The target is a Trm112 family protein from Nitrosopumilales.

Target sequence: MNKTMMGILACPIDKNYPLELYEIKEKNNVVSEGALFCSKCSRFYPIIEEIPIMLPDELRNKEQEIKFLTSNKKNLPEKIISMANPWHL

Starting nanobody, numbered sequentially rather than by an antibody scheme: QVQLVETGGGLVQPGGSLRLSCTASGFTSEVFIEYWVRQAPGKGLEWLSGIDSDGSSTSYARSVKGRFTISRDNAKNTLYLQMNSLQPDDTAVYFCVKLDRDPEGGIALYYWGQGTQVTVSS

The two are predicted to dock like this:
Amino acid sequence: MNKTMMGILACPIDKNYPLELYEIKEKNNVVSEGALFCSKCSRFYPIIEEIPIMLPDELRNKEQEIKFLTSNKKNLPEKIISMANPWHL
Amino acid sequence: QVQLVETGGGLVQPGGSLRLSCTASGFTSEVFIEYWVRQAPGKGLEWLSGIDSDGSSTSYARSVKGRFTISRDNAKNTLYLQMNSLQPDDTAVYFCVKLDRDPEGGIALYYWGQGTQVTVSS
Repeated sequence: MNKTMMGILACPIDKNYPLELYEIKEKNNVVSEGALFCSKCSRFYPIIEEIPIMLPDELRNKEQEIKFLTSNKKNLPEKIISMANPWHL
Repeated sequence: QVQLVETGGGLVQPGGSLRLSCTASGFTSEVFIEYWVRQAPGKGLEWLSGIDSDGSSTSYARSVKGRFTISRDNAKNTLYLQMNSLQPDDTAVYFCVKLDRDPEGGIALYYWGQGTQVTVSS
């Protein structure tokens, strides 16, 4: 994800802006793995292979995102790993 | 006027290939994200793939990784989905989705195409 996206991204559910960015991996100033977090509804949105999955809950892949959380358990805050919507560990 | 138009759907046999196209018009932002999603008969929507505005970053759902390829042509403002090794379970309406800034500016909004039908049947 190019970090300039933070200037336009809002929560797809409640339009809360700005979102919080948690970087896990960066390559050439592009976030290759990370998470976005909405402080209003406590939803997270994974950044996978440089693409943020900024979609409503019904469009998201729970199995893939649970694997994402499991793999990054030590690299993301408790509010994402253990408590976030639409799912957590 | 902002528009997304999908084309390239149709009937194909199992193991076949199709290439979907999505042409965008009325957008002025140079920073955006595009997705392919689908809805199978009697099922919810499913995210398949995403691509950034310069086409250098791509991501895939596990269900299509290795079979489907997302790409774009910036000169034509056209998004593509190359679908190989199609199976009956890939039968769905396929939508392109764009997360892009409103033409009046401000925060990004979701824009949807009308969808294109893909049917995989012998």

Every structure and outcome here comes from a structure prediction model, and none was measured.

What happens when the binder takes V31F, Y35F, I51M and Y110W together?

Result: Predicted affinity falls sharply, and the starting design remains the parent sequence. The model cannot place this variant reliably. In the parent, binder Y35 and Y110 both hydrogen-bond to the target backbone around M54. Phenylalanine and tryptophan lack tyrosine's hydroxyl, but with four substitutions at once, none can be singled out.

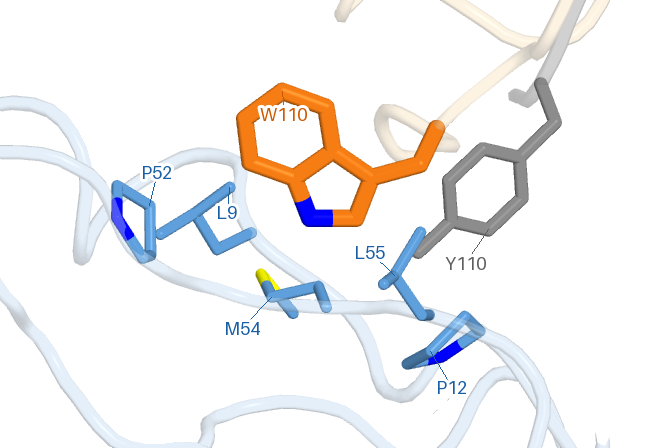
Y110W near target P12, M54 and L55, with the old side chain gray, the new one orange and target residues blue. In every panel, a dashed line is a polar contact in that particular model; some don't hold up in repeat predictions, and the text doesn't count them.

How do R101F and L109D, both in CDR3, affect the design?

Result: Predicted affinity is essentially unchanged, and neither substitution is kept. Binder F101 lies against target L9 and M54, where arginine met I8, while D109 only grazes target K15. Binder A108 loses its backbone hydrogen bond to target I8, and I107 leaves target Y17, so gains and losses may cancel.

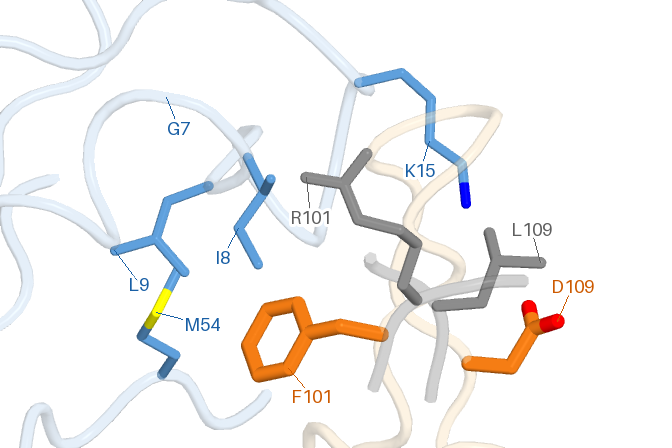
R101F and L109D with target I8, L9, K15 and M54.

What about I51L and S59N in the binder's CDR2, with G106A and I107V in CDR3?

Result: By the model, this variant is far less likely to bind, and it is dropped. No dependable complex emerges. Binder S59 had hydrogen-bonded to the backbone of target I48, and I107 had rested on target A10 and Y17. The substitutions are chemically modest, and the old contacts do not reveal which matters.

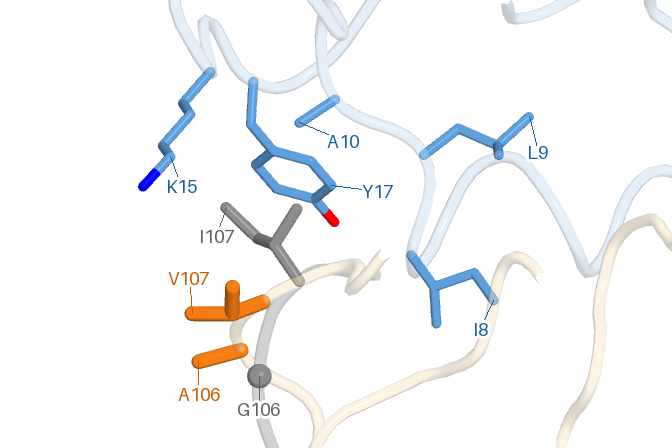
I107V and G106A, overlaid on the parent's pose, near target I8, A10 and Y17.

What does R101F do when paired with I107S?

Result: Predicted affinity rises, and this variant becomes the parent sequence. Binder F101 covers target I8, L9 and M54, whereas arginine reached only I8. An aromatic ring plausibly suits this nonpolar patch better than a charged group. The small S107 gives up isoleucine's packing against target A10 and Y17, yet it may contribute too, since R101F brought no gain alongside L109D.

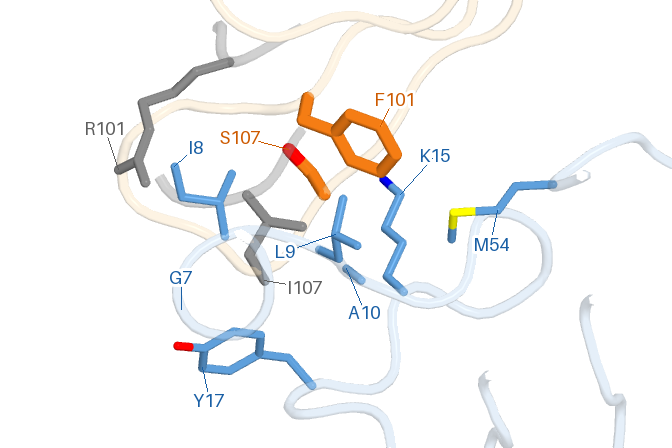
R101F and I107S with target I8, L9, A10, Y17 and M54.

How does the binder fare with V31I and I33L in CDR1, plus G105E and S107I?

Result: There is a large fall in predicted affinity, so the parent stands. The variant's position on the target is uncertain. In the parent, binder V31 contacts target M5 and I8, I33 contacts target P52, and G105 skims target G7 and I8. Glutamate adds bulk and charge where glycine allowed flexibility, one possible cause among several.

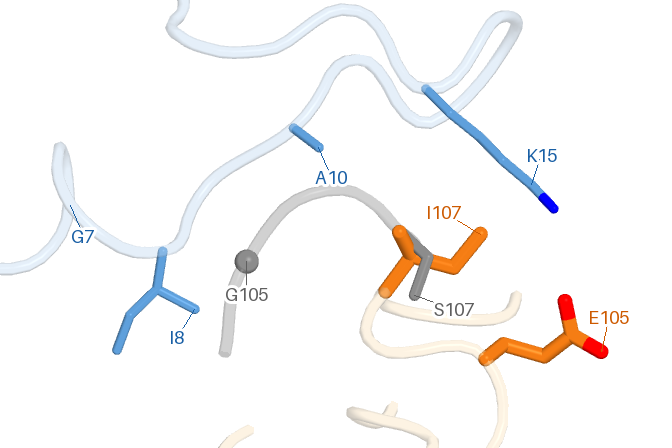
S107I and G105E, overlaid on the parent's pose, beside target G7, I8, A10 and K15.

What follows from combining V31I with L109D?

Result: The model finds the variant about as likely to bind, and the parent is retained. Binder I31 meets target M5 and I8 just as valine did, so its extra carbon reaches nothing new. Neither leucine nor aspartate at position 109 holds a consistent contact here.

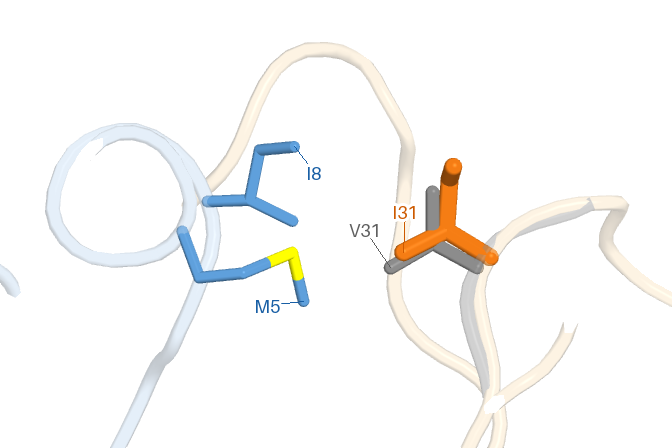
V31I beside target M5 and I8.

And if L109D comes with D52N and T58A in CDR2 and P103V in CDR3?

Result: Predicted affinity rises, and all four substitutions enter the parent sequence. Binder D109 now forms a salt bridge with target K15. N52 settles against target I51, perhaps because a neutral amide is easier to place beside a hydrophobic side chain than aspartate is. Binder positions 58 and 103 stay at the fringe. Earlier variants carrying L109D were level with their parents, so the credit belongs to the combination.

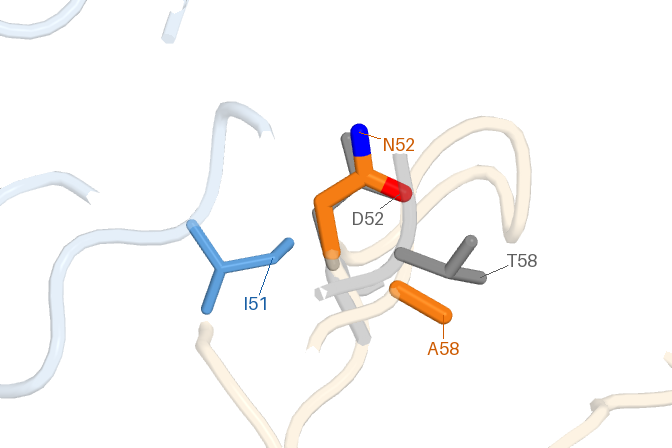
T58A and D52N near target I51.

What is the effect of Y35F, S57D, F101L and Y110I?

Result: Predicted affinity falls steeply, and none is carried forward. Binder S57 had hydrogen-bonded to target E50, and aspartate instead puts two negative charges together. F35 and I110 lose the tyrosines' hydrogen bonds to the target backbone, while the smaller L101 no longer reaches target M54. Any of these could contribute.

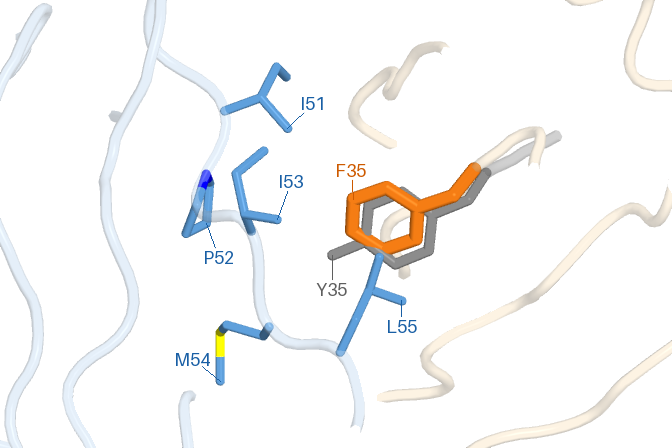
Y35F beside the target stretch from I51 to L55.

How does the design respond to G50M in CDR2 and V103W in CDR3?

Result: It becomes much less likely to bind, by the model, and the parent stays. Binder M50 gains contacts with target I51, I53 and L55, but Y35 loses its hydrogen bond to target P52, and binder W47 and N52 lose packing. Methionine may crowd a space that glycine left open. W103 finds no lasting contact, where valine brushed target I8.

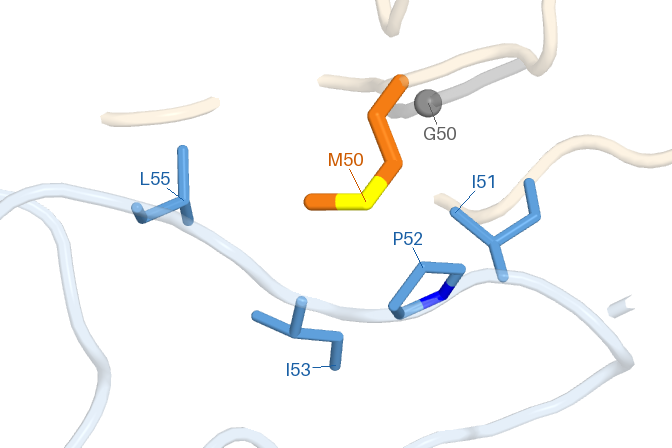
G50M with target I51, P52, I53 and L55.

What comes of Y35I, L99Q, D109Y and Y110W?

Result: Predicted affinity falls a long way, and the variant is set aside. The model settles on no trustworthy arrangement. Binder L99 had offered a nonpolar surface to target P12 and M54, which polar glutamine may suit poorly. The variant also removes the charge that paired with target K15 and replaces both tyrosines that bonded to the target backbone.

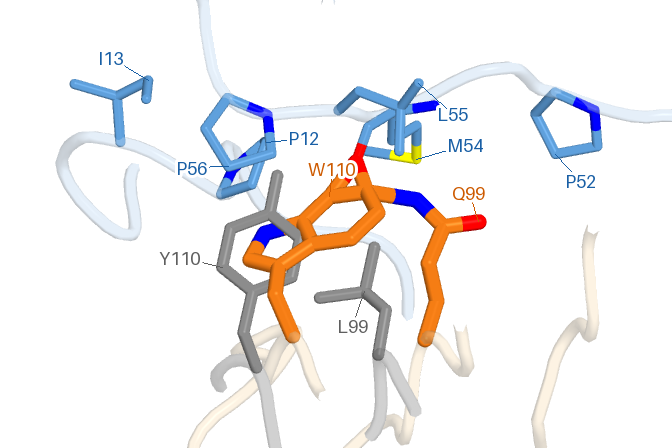
Y110W and L99Q near target P12, M54, L55 and P56.

What if F101R is combined with Y110F?

Result: By the model, binding is far less likely, so the parent is unchanged. Binder R101 keeps target I8 but gives up L9 and M54. F110 still lies against target P12, L55 and P56, yet loses the hydrogen bond to the M54 backbone. Both losses are plausible causes, and this pair does not separate them.

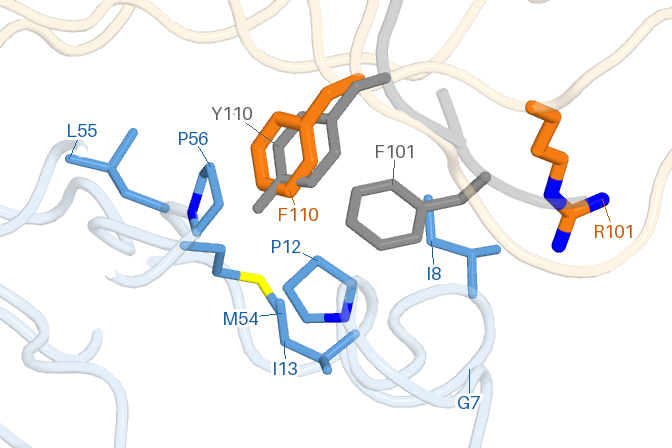
Y110F and F101R with target I8, P12, M54, L55 and P56.

How do the CDR1 substitutions V31F and Y35F perform as a pair?

Result: Predicted affinity rises, making this the new parent sequence. Binder F31 spans target M5 and I8, where the parent's valine met only I8. F35 trades hydrogen bonds to the backbone of target P52 and M54 for packing on I53, and keeps L55. Binder framework residue W47 also gains a backbone hydrogen bond with target L59 and contact with R60. Both substitutions were in the first variant, which suggests that its fall involved I51M, Y110W or the different parent.

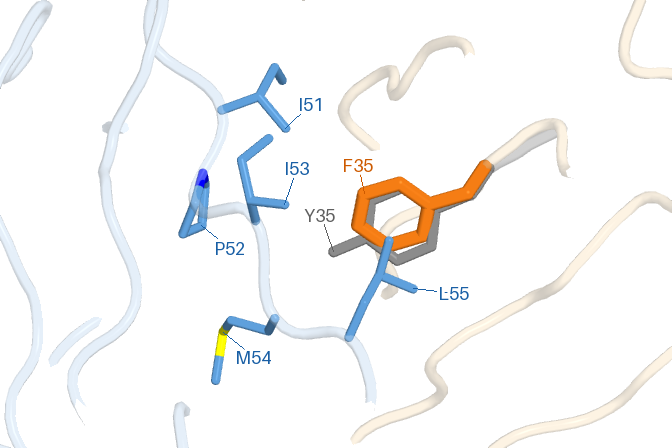
Y35F among target P52, I53, M54 and L55.

What do S57G and A108F do to this parent?

Result: They bring a large fall in predicted affinity and are not kept. Glycine at binder position 57 has no hydroxyl to offer target E50 and hardly reaches that loop. F108 keeps its backbone hydrogen bond to target K15 but moves from target P12 to I8, which binder F101 then loses. The two rings may compete for the same surface.

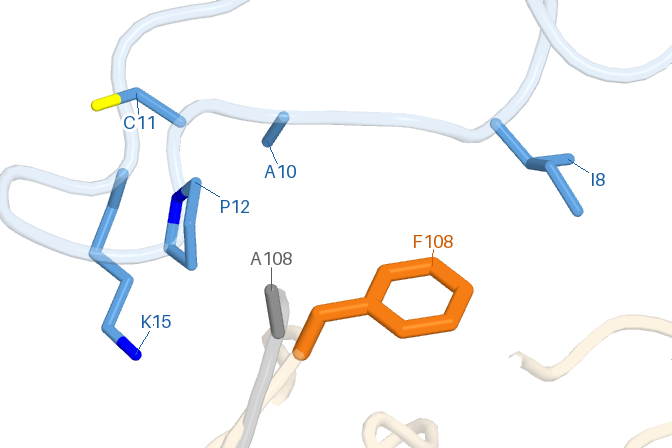
A108F near target I8, A10, P12 and K15.

Where do G50I and Y110N take the design?

Result: The model rates it much less likely to bind, and the parent holds. No reliable complex is predicted, so any explanation is tentative. Asparagine is probably too small and polar to replace the ring lying across target P12, M54, L55 and P56. Isoleucine at binder position 50 may crowd its neighbors, as methionine seemed to.

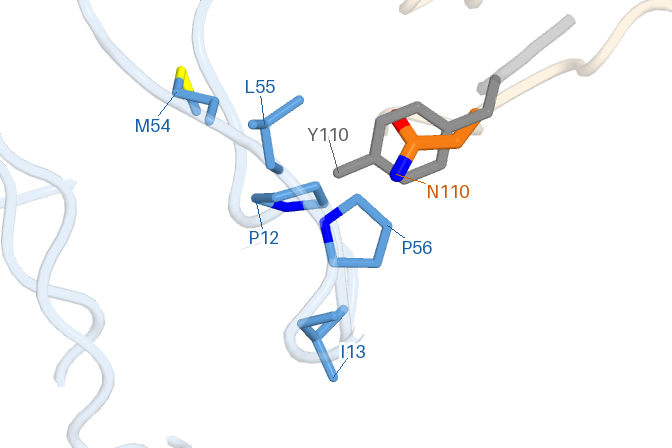
Y110N with target P12, M54, L55 and P56.

What happens when F35Y and A58T restore two starting residues?

Result: Predicted affinity falls, and the parent keeps F35 and A58. Binder Y35 regains its hydrogen bonds but leaves target I53, and W47 loses its backbone bond with target L59 and its contact with R60. Position 58 is peripheral with either residue, so position 35 is the likelier cause. Added hydrogen bonds need not outweigh a close nonpolar fit.

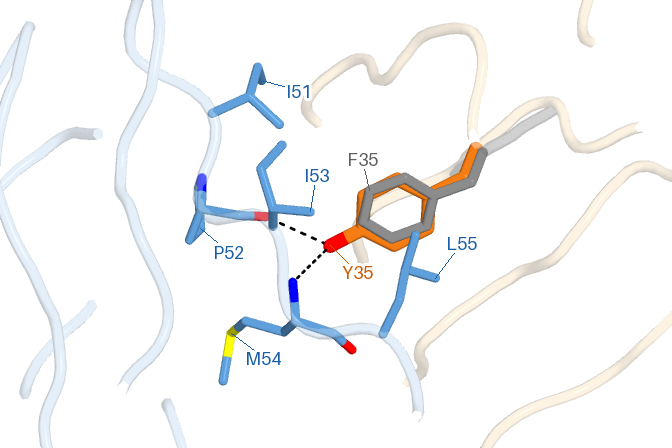
F35Y alongside target P52, I53, M54 and L55.

And what if F35Y is paired with F101R?

Result: Predicted affinity falls sharply, and the parent is kept. Binder Y35 again exchanges packing on target I53 for backbone hydrogen bonds. R101 loses target L9 and M54 and only brushes I8, which binder F31 also leaves. The fall is larger than with F35Y and A58T, supporting a preference for phenylalanine at position 101.

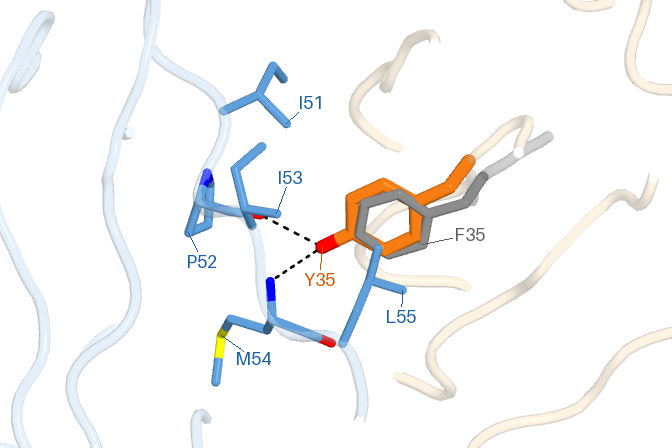
F35Y next to target residues I51 through L55.

Which design ranks best overall?

It is the parent carrying V31F, Y35F, D52N, T58A, R101F, P103V, I107S and L109D. Its interface is modelled with confidence, and its predicted affinity is far above that of the starting design.

Final sequence: QVQLVETGGGLVQPGGSLRLSCTASGFTSEFFIEFWVRQAPGKGLEWLSGINSDGSSASYARSVKGRFTISRDNAKNTLYLQMNSLQPDDTAVYFCVKLDFDVEGGSADYYWGQGTQVTVSS

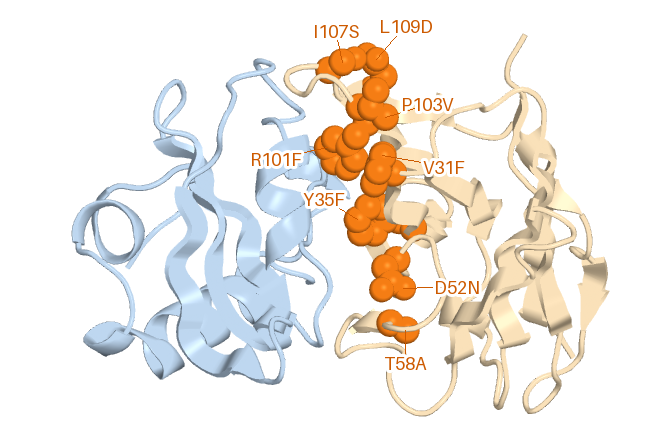
The final complex, with the target pale blue, the binder pale orange and side chains that differ from the start as orange spheres.

What does this target want from a binder?

The predictions favor aromatic side chains over its nonpolar surface: binder F31 on target M5 and I8, F101 on I8, L9 and M54, and F35 on I53 and L55. Binder Y110 combines ring packing with a hydrogen bond to the target's M54 backbone. Hydrophobic support comes from binder I33 and L99, and from framework V37, L45, W47 and W112 around target L59.

Around that core, the model favors matched polar partners: binder S57 with target E50, S59 and K65 with target E49, D109 with target K15, and a neutral N52 beside target I51.

The predictions argue against bulk at binder positions 50 and 108, negative charge at 57, arginine at 101 and replacing Y110. Because every variant combined substitutions, each of these preferences is an inference.